Shaping a nanobody for a bacterial DUF4387 protein

A tryptophan on a beta strand, with a phenylalanine right beside it, is the landmark of this binding site. It belongs to a DUF4387 domain-containing protein from the Terrabacteria group, and the binder is a 122-residue nanobody. All structures and outcomes here come from comparing computed models, and none is measured.

The target, possibly one domain of the full protein: MNTIEQTVKYIRSKNAGPFWLTIDAFCNSAEDTRKVADAFEREREFIAHTYKVKPEDILVFCLNDIQVAKVSFPRVPIEGSRDERDMHGGQQYVSLLDILC

The starting nanobody: QVQLQESGGGSVQAGGSLKLSCAASGRIYGVYANGWFRQAPGQDREFVATIFRSGDAFYADSVKGRFTISRDNAKNTGYLQMNSLKPEDTAVYYCAADITEEDDPNELSVYWGQGTQVTVSS

Predicted complex (target, then binder):
Amino acid sequence: MNTIEQTVKYIRSKNAGPFWLTIDAFCNSAEDTRKVADAFEREREFIAHTYKVKPEDILVFCLNDIQVAKVSFPRVPIEGSRDERDMHGGQQYVSLLDILC
Amino acid sequence: QVQLQESGGGSVQAGGSLKLSCAASGRIYGVYANGWFRQAPGQDREFVATIFRSGDAFYADSVKGRFTISRDNAKNTGYLQMNSLKPEDTAVYYCAADITEEDDPNELSVYWGQGTQVTVSS
């Protein structure tokens, strides 16, 4: 059983429009892409707690054609807690690296 | 083609109310958030409010208690009820929505309206 960090080729965080943060996991195969997307879905409650969002506002996408597993969630509170949530800039994905898949 | 259509802007005296609407049309798979921004002359565009499909809503401090954001999922329409309006609320208001299209339901994209003027006279 591997962590997300051990499974992916590359992982990044980015803003997706004005209201969303997206974490893209670039994988080495369709099989690994599905494993990572399934792990994001399994850990929905953990992700919700970590980023202080509602579980139902977490979106998980499995893009097999380009081997990307994607999780998106609100950047909230947008004004005040951006500093609290974004203390490391583009490194928001770090909290997910130890998830087992 | 997904498009956002804004309505409800106009002029009002201080203390008055307006309700803005933002209707999304086209081949929509899902609408996951609705939001409003505003821009006064000579200033940067500023966040006003957003609401997610969970019903969680977030507001800029300057509008809390006076503005209410809501959405009607059946109509793919977002609303901004603006009460107790002040001259400093004068701006062009832009709606935004985060949408996946039926042809590409795994790609979340932001769409913007063209803006509607709100003018509050003292």
């Amino acid at each position: 059983m591997n962590t997300i960090e051990q499974t992916v080729k590359y992982i990044r965080s980015k803003n997706a429009g004005p209201f969303w943060l997206t974490i893209d996991a670039f994988c080495n195969s369709a099989e690994d892409t599905r494993k990572v997307a399934d792990a994001f879905e399994r850990e929905r409650e953990f992700i919700a707690h970590t980023y202080k969002v509602k579980p139902e506002d977490i979106l998980v996408f499995c893009l097999n054609d380009i081997q990307v597993a994607k999780v998106s969630f609100p950047r909230v509170p947008i004004e005040g807690s951006r500093d609290e949530r974004d203390m490391h800039g583009g490194q928001q994905y770090v909290s997910l690296l130890d998830i087992l898949c | 083609q997904v498009q956002l259509q804004e309505s409800g802007g106009g002029s009002v005296q201080a203390g008055g109310s307006l309700k803005l609407s933002c209707a999304a049309s086209g081949r929509i798979y899902g609408v996951y958030a609705n939001g409003w921004f505003r821009q006064a002359p000579g200033q940067d565009r500023e966040f006003v409010a957003t609401i997610f499909r969970s019903g969680d809503a977030f507001y800029a401090d300057s509008v809390k208690g006076r503005f209410t954001i809501s959405r009607d999922n059946a109509k793919n329409t977002g609303y901004l009820q603006m009460n107790s309006l002040k001259p400093e609320d004068t701006a062009v208001y832009y709606c935004a929505a985060d949408i996946t299209e039926e042809d590409d339901p795994n790609e979340l994209s932001v769409y913007w309206g063209q803006g509607t003027q709100v003018t509050v006279s003292s």

Residues are numbered sequentially along each chain, with no antibody numbering scheme. At the outset, all three of the nanobody's binding loops (CDR1, CDR2 and CDR3) meet the target's Trp20. Each variant is made from the current lead and compared with it, beginning with the starting design.

What does Phe52→Tyr do in the nanobody's CDR2? Result: the variant is a better predicted binder and becomes the current lead. The ring still rests against the target's Phe19, Trp20, Asp57 and Pro74, and residue 52 now also hydrogen-bonds to the Phe19 backbone. The added hydroxyl probably supplies a polar anchor without costing the ring its fit.

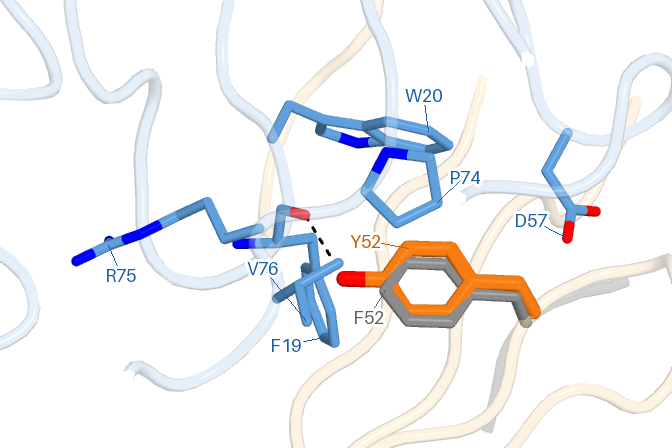
Phe52→Tyr near the target's Phe19, Trp20, Asp57 and Pro74, with the old side chain gray, the new one orange and target residues blue. Here and below, any dashes link polar atoms that lie close in one sampled model; only those that persist from model to model count as bonds in the text.

What about Tyr52→Ser at the same position? Result: a large predicted loss. The model no longer places the nanobody reliably, so there are no new contacts to read. Serine has a hydroxyl but is presumably too small to fill the ring's space.

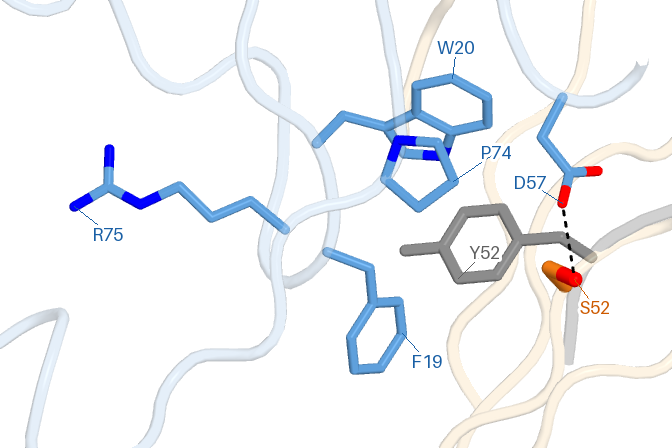
Tyr52→Ser with the target's Phe19, Trp20, Asp57 and Pro74.

How does Tyr32→Phe fare in CDR1? Result: predicted binding is essentially unchanged, and the lead keeps Tyr32. Both rings lie against the target's Trp20 and Leu59, which suggests that this hydroxyl contributes little.

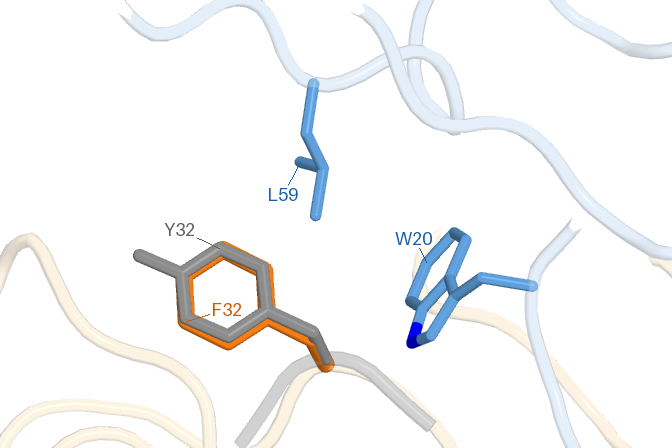
Tyr32→Phe beside the target's Trp20 and Leu59.

What happens when Tyr32→Ile is paired with Arg53→Ser in CDR2? Result: the modelled interaction gets weaker, and neither is kept. Ile32 touches the target's Trp20 but misses Leu59. Ser53 loses the arginine's hydrogen bonds to the target's Glu56 and Asp57, and neighbouring Ser54 loses its backbone bond to Asp57. Either substitution could be responsible.

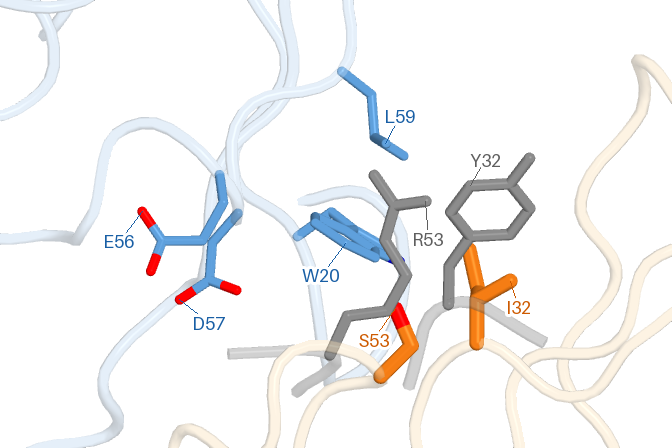
Tyr32→Ile and Arg53→Ser with the target's Trp20, Glu56, Asp57 and Leu59.

What is the effect of Val110→Tyr in CDR3? Result: this variant is a poorer predicted binder. Tyrosine meets the target's Pro18 and Phe19 just as valine does, but the surroundings shift. The nanobody's Ala33 and Asp98 lose touch with Phe19 while its Phe37 gains that contact. The bulkier ring may disturb the fit, though the mixed changes leave the cause uncertain.

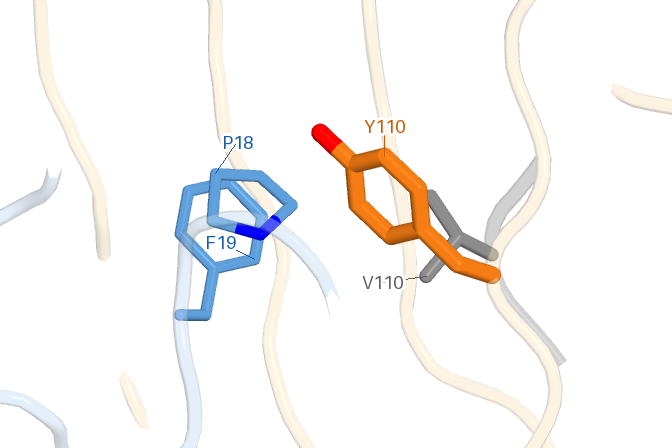
Val110→Tyr next to the target's Pro18 and Phe19.

How do Tyr52→Val and, in CDR3, Leu108→Ile work together? Result: the variant is predicted to bind far worse. No dependable binding arrangement emerges. In the lead, Leu108 nestles against the target's Trp20, Leu59 and Phe61. Removing the ring at 52 could be enough, judging by the serine variant, so the effect of Ile108 remains unknown.

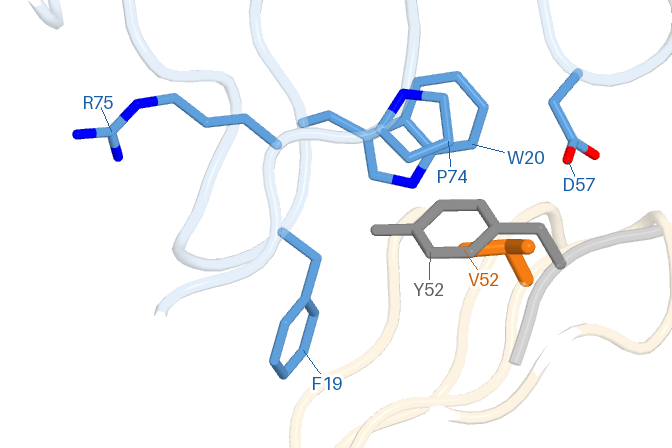
Tyr52→Val with the target's Phe19, Trp20, Asp57 and Pro74.

What does Ser54→Arg do in CDR2? Result: predicted binding is sharply reduced. Ser54 hydrogen-bonds to the target's Asp57 through both backbone and side chain, whereas Arg54 only leans on the target's Glu56. The nanobody's Tyr52 also loses Asp57, and its Tyr32 loses Trp20. A positive charge might seem suited to this acidic helix, but the long side chain probably prevents a close approach.

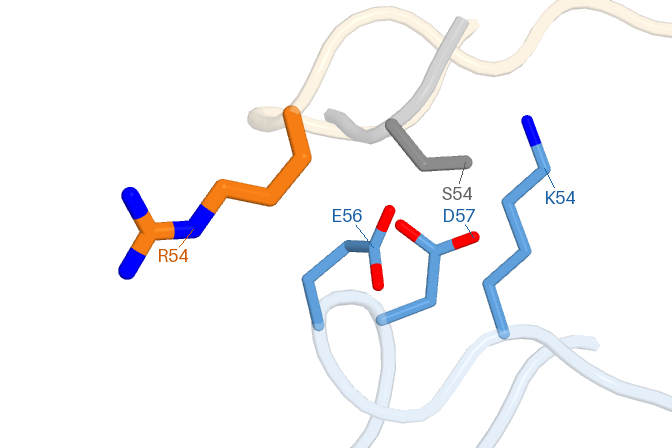
Ser54→Arg near the target's Lys54, Glu56 and Asp57.

What comes of combining Tyr52→Phe with Phe58→Glu, also in CDR2? Result: a predicted loss, so both are dropped. Phe52 gives up the hydrogen bond to the target's Phe19. Where Phe58 covers the target's Val76 and Pro77, glutamate only grazes Val76. A charged group seems ill suited to that nonpolar loop, but undoing the earlier gain at 52 could account for the result by itself.

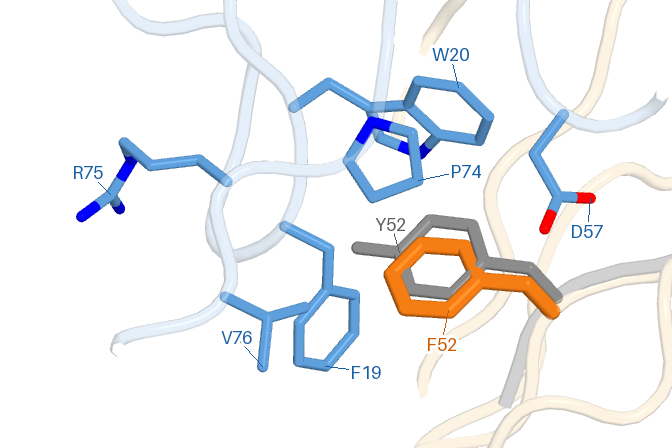
Tyr52→Phe with the target's Phe19, Trp20, Asp57 and Pro74.

How does Asp56→Leu play out in CDR2? Result: the modelled interaction gets stronger, and this becomes the current lead. The aspartate forms a salt bridge with the target's Lys54 but also sits near its negatively charged Asp57. Leucine instead settles against the target's Val53 and Pro74, and the nanobody's Tyr52 gains a hydrogen bond to the Arg75 backbone. Nonpolar contact and relief from repulsion appear to outweigh the lost salt bridge.

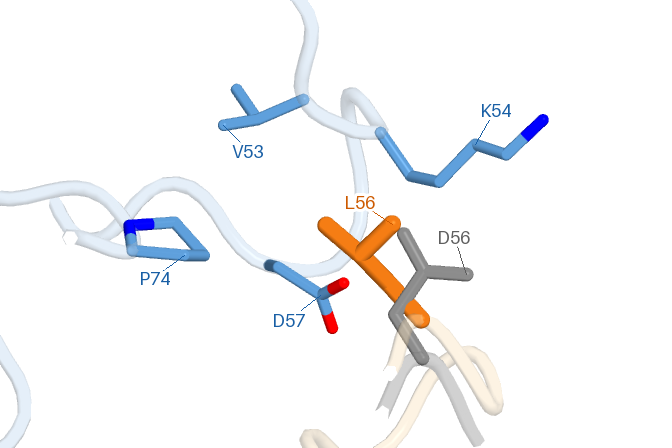
Asp56→Leu among the target's Val53, Lys54, Asp57 and Pro74.

What follows from Ser54→Pro? Result: the variant is a much poorer predicted binder. Proline has neither a hydroxyl nor a backbone NH, so it cannot reproduce serine's bonds to the target's Asp57, and it makes no lasting contact. The nanobody's Arg53 picks up a salt bridge with Asp57, but loses its backbone bond there and moves near the like-charged Lys54 of the target.

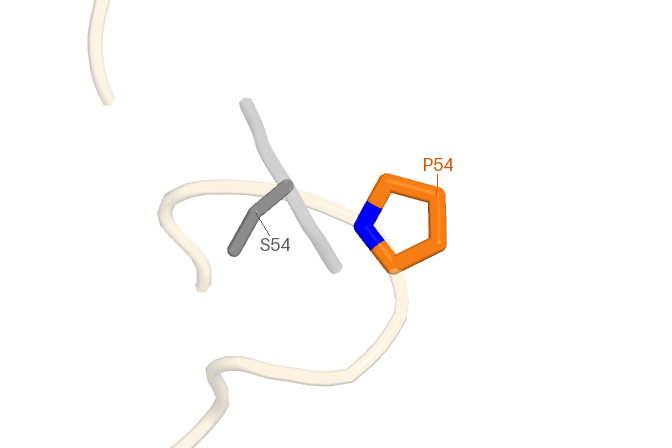
Ser54→Pro, with the old binder laid onto the new pose and no target residue close enough to draw.

What about Glu101→Asp in CDR3? Result: predicted binding stays about level, and the lead keeps Glu101. Neither side chain consistently touches the target, so shortening it would be expected to matter little.

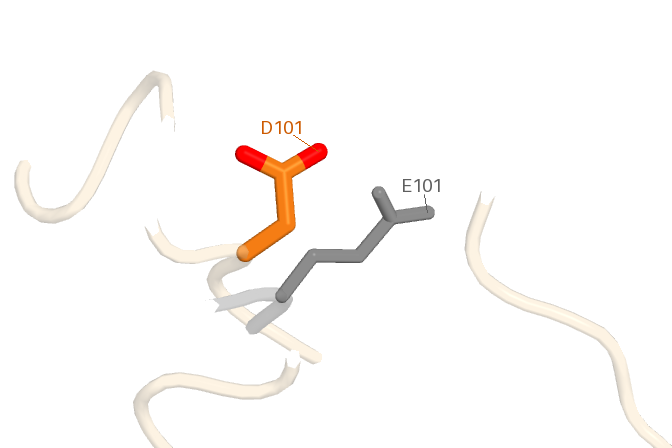
Glu101→Asp, with no target residue near enough to be shown.

How does the nanobody respond to Phe58→Tyr together with Asp98→Ser in CDR3? Result: a predicted gain, and both substitutions enter the current lead. The ring at 58 shifts from the target's Pro74 and Val76 to Arg75 and Val76. Ser98 preserves the aspartate's contacts with Phe19 and Trp20, including the hydrogen bond to Trp20, while the nanobody's Asn106 extends to Leu63. A neutral side chain may sit more easily among those aromatic rings, but neither substitution can be credited alone.

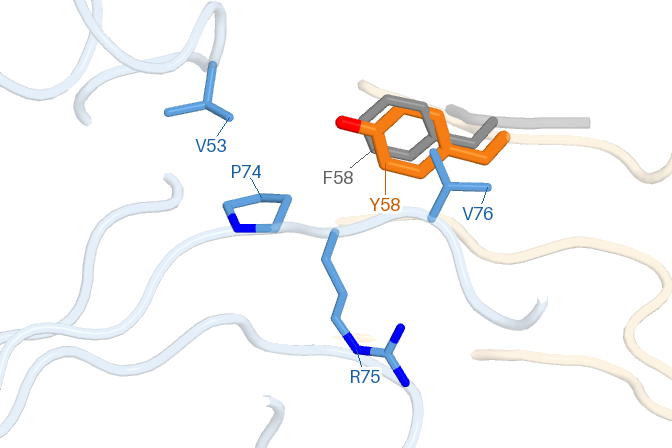
Phe58→Tyr beside the target's Pro74, Arg75 and Val76.

What does Asn106→Ile do in CDR3? Result: the variant is predicted to bind about as well as the lead, which keeps Asn106. Both residues touch the target's Phe61 and Leu63. A nonpolar side chain looks like a natural match for them, and the contacts do not explain why it brings no benefit.

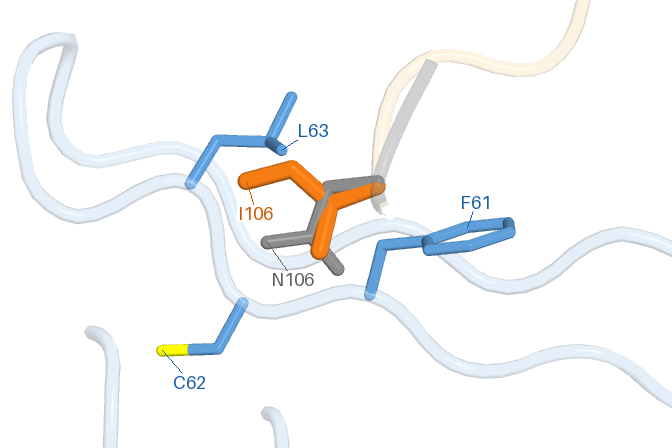
Asn106→Ile with the target's Phe61, Cys62 and Leu63.

What happens with Tyr32→His plus Asn106→Asp? Result: predicted binding is much the same, and neither is adopted. His32 holds on to the target's Trp20 and Leu59, as the other rings do. Asp106 keeps Leu63 but loses Phe61, and the nanobody's Arg53 drops its bond to the target's Glu56 backbone. These contacts seem dispensable, although opposing effects could cancel.

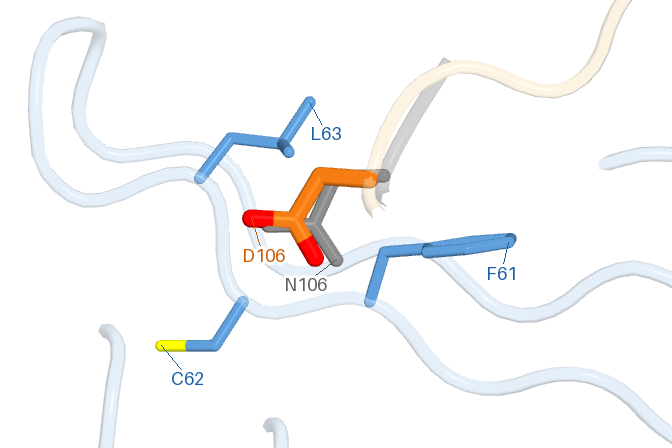
Asn106→Asp with the target's Phe61, Cys62 and Leu63.

How does Tyr32→Leu combine with Ser54→Tyr? Result: the variant is predicted to bind worse. Like isoleucine, Leu32 meets the target's Trp20 but not Leu59. Tyr54 makes a backbone hydrogen bond to the target's Lys54, yet the nanobody's residues 52 to 54 all lose hold of Asp57. That echoes the other replacements of Ser54, though Leu32 may share the cost.

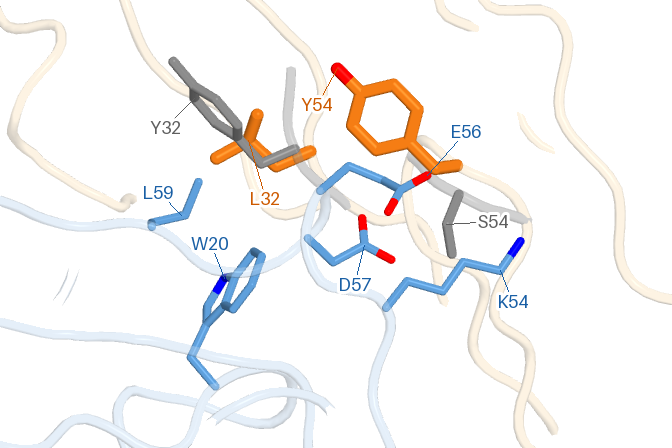
Ser54→Tyr and Tyr32→Leu with the target's Trp20, Lys54, Glu56, Asp57 and Leu59.

What is the effect of Asn106→Gln? Result: there is no clear predicted gain or loss, so Asn106 stays. The longer amide retains the target's Phe61 and Leu63 and adds a hydrogen bond to the Cys62 backbone. Such a bond may simply replace one made with water.

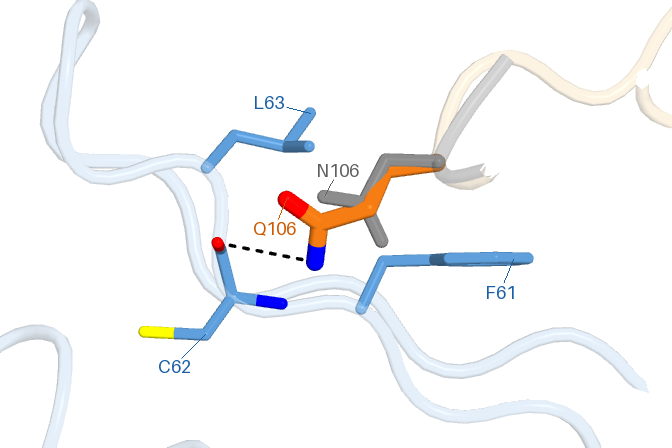
Asn106→Gln alongside the target's Phe61, Cys62 and Leu63.

How does Arg53→Lys fare? Result: the modelled interaction holds roughly steady, and Arg53 stays. Lysine loses the hydrogen bond to the target's Glu56 backbone but keeps its own backbone bond to Asp57. The Asp57 bond, which Ser53 lacks, may be the more important one.

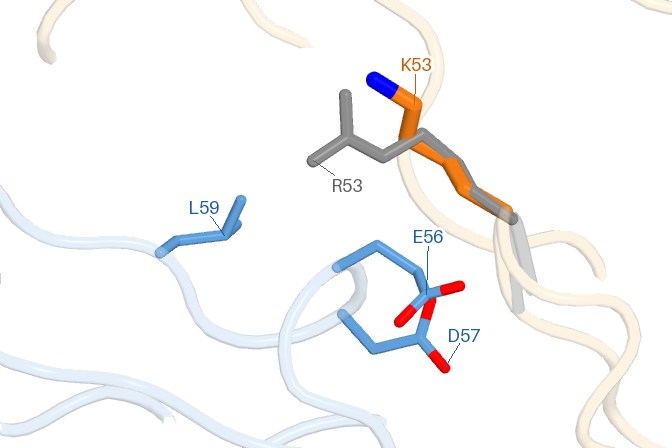
Arg53→Lys near the target's Glu56, Asp57 and Leu59.

What does Tyr52→Ile do? Result: predicted binding is greatly reduced. Isoleucine still touches the target's Trp20, Asp57 and Pro74, but loses Phe19 altogether, along with the hydrogen bond to the Arg75 backbone. Next door, the nanobody's Arg53 loses its bonds to Glu56 and Asp57. Being nonpolar is apparently not enough, and the ring's shape and reach seem to support the whole loop.

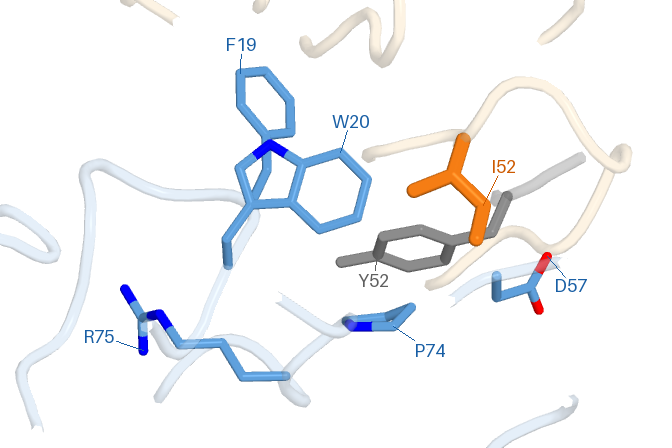
Tyr52→Ile with the target's Phe19, Trp20, Asp57, Pro74 and Arg75.

The best design overall carries Phe52→Tyr, Asp56→Leu, Phe58→Tyr and Asp98→Ser. It is predicted to bind far better than the starting nanobody, and its interface is modelled with confidence.

Its sequence: QVQLQESGGGSVQAGGSLKLSCAASGRIYGVYANGWFRQAPGQDREFVATIYRSGLAYYADSVKGRFTISRDNAKNTGYLQMNSLKPEDTAVYYCAASITEEDDPNELSVYWGQGTQVTVSS

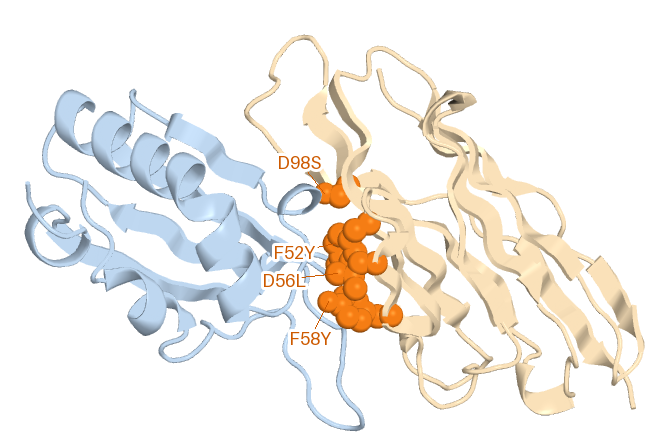
The final complex, with the target pale blue, the nanobody pale orange and the side chains that differ from the start as orange spheres.

For this target, the predictions favor an aromatic ring at nanobody position 52, preferably tyrosine, which lies against the target's Phe19, Trp20 and Pro74 and bonds to the nearby backbone. They favor a small serine at 54 to engage the target's Asp57, with arginine or lysine at 53. At 56 they prefer leucine, facing the target's Val53 and Pro74, to an acid beside Asp57. Tyr58 and Ser98 are favored as a pair.

Around the target's Trp20 and Leu59, the models accept tyrosine, phenylalanine or histidine at nanobody position 32, and Leu108 shares that surface in the best design. Position 106 tolerates polar and nonpolar side chains alike, and 101 takes either acid.

The predictions argue against removing the ring at 52, putting proline or a bulky residue at 54, or enlarging Val110 to tyrosine. Aliphatic residues at 32, serine at 53 and glutamate at 58 also look unpromising, though each appears only alongside another substitution.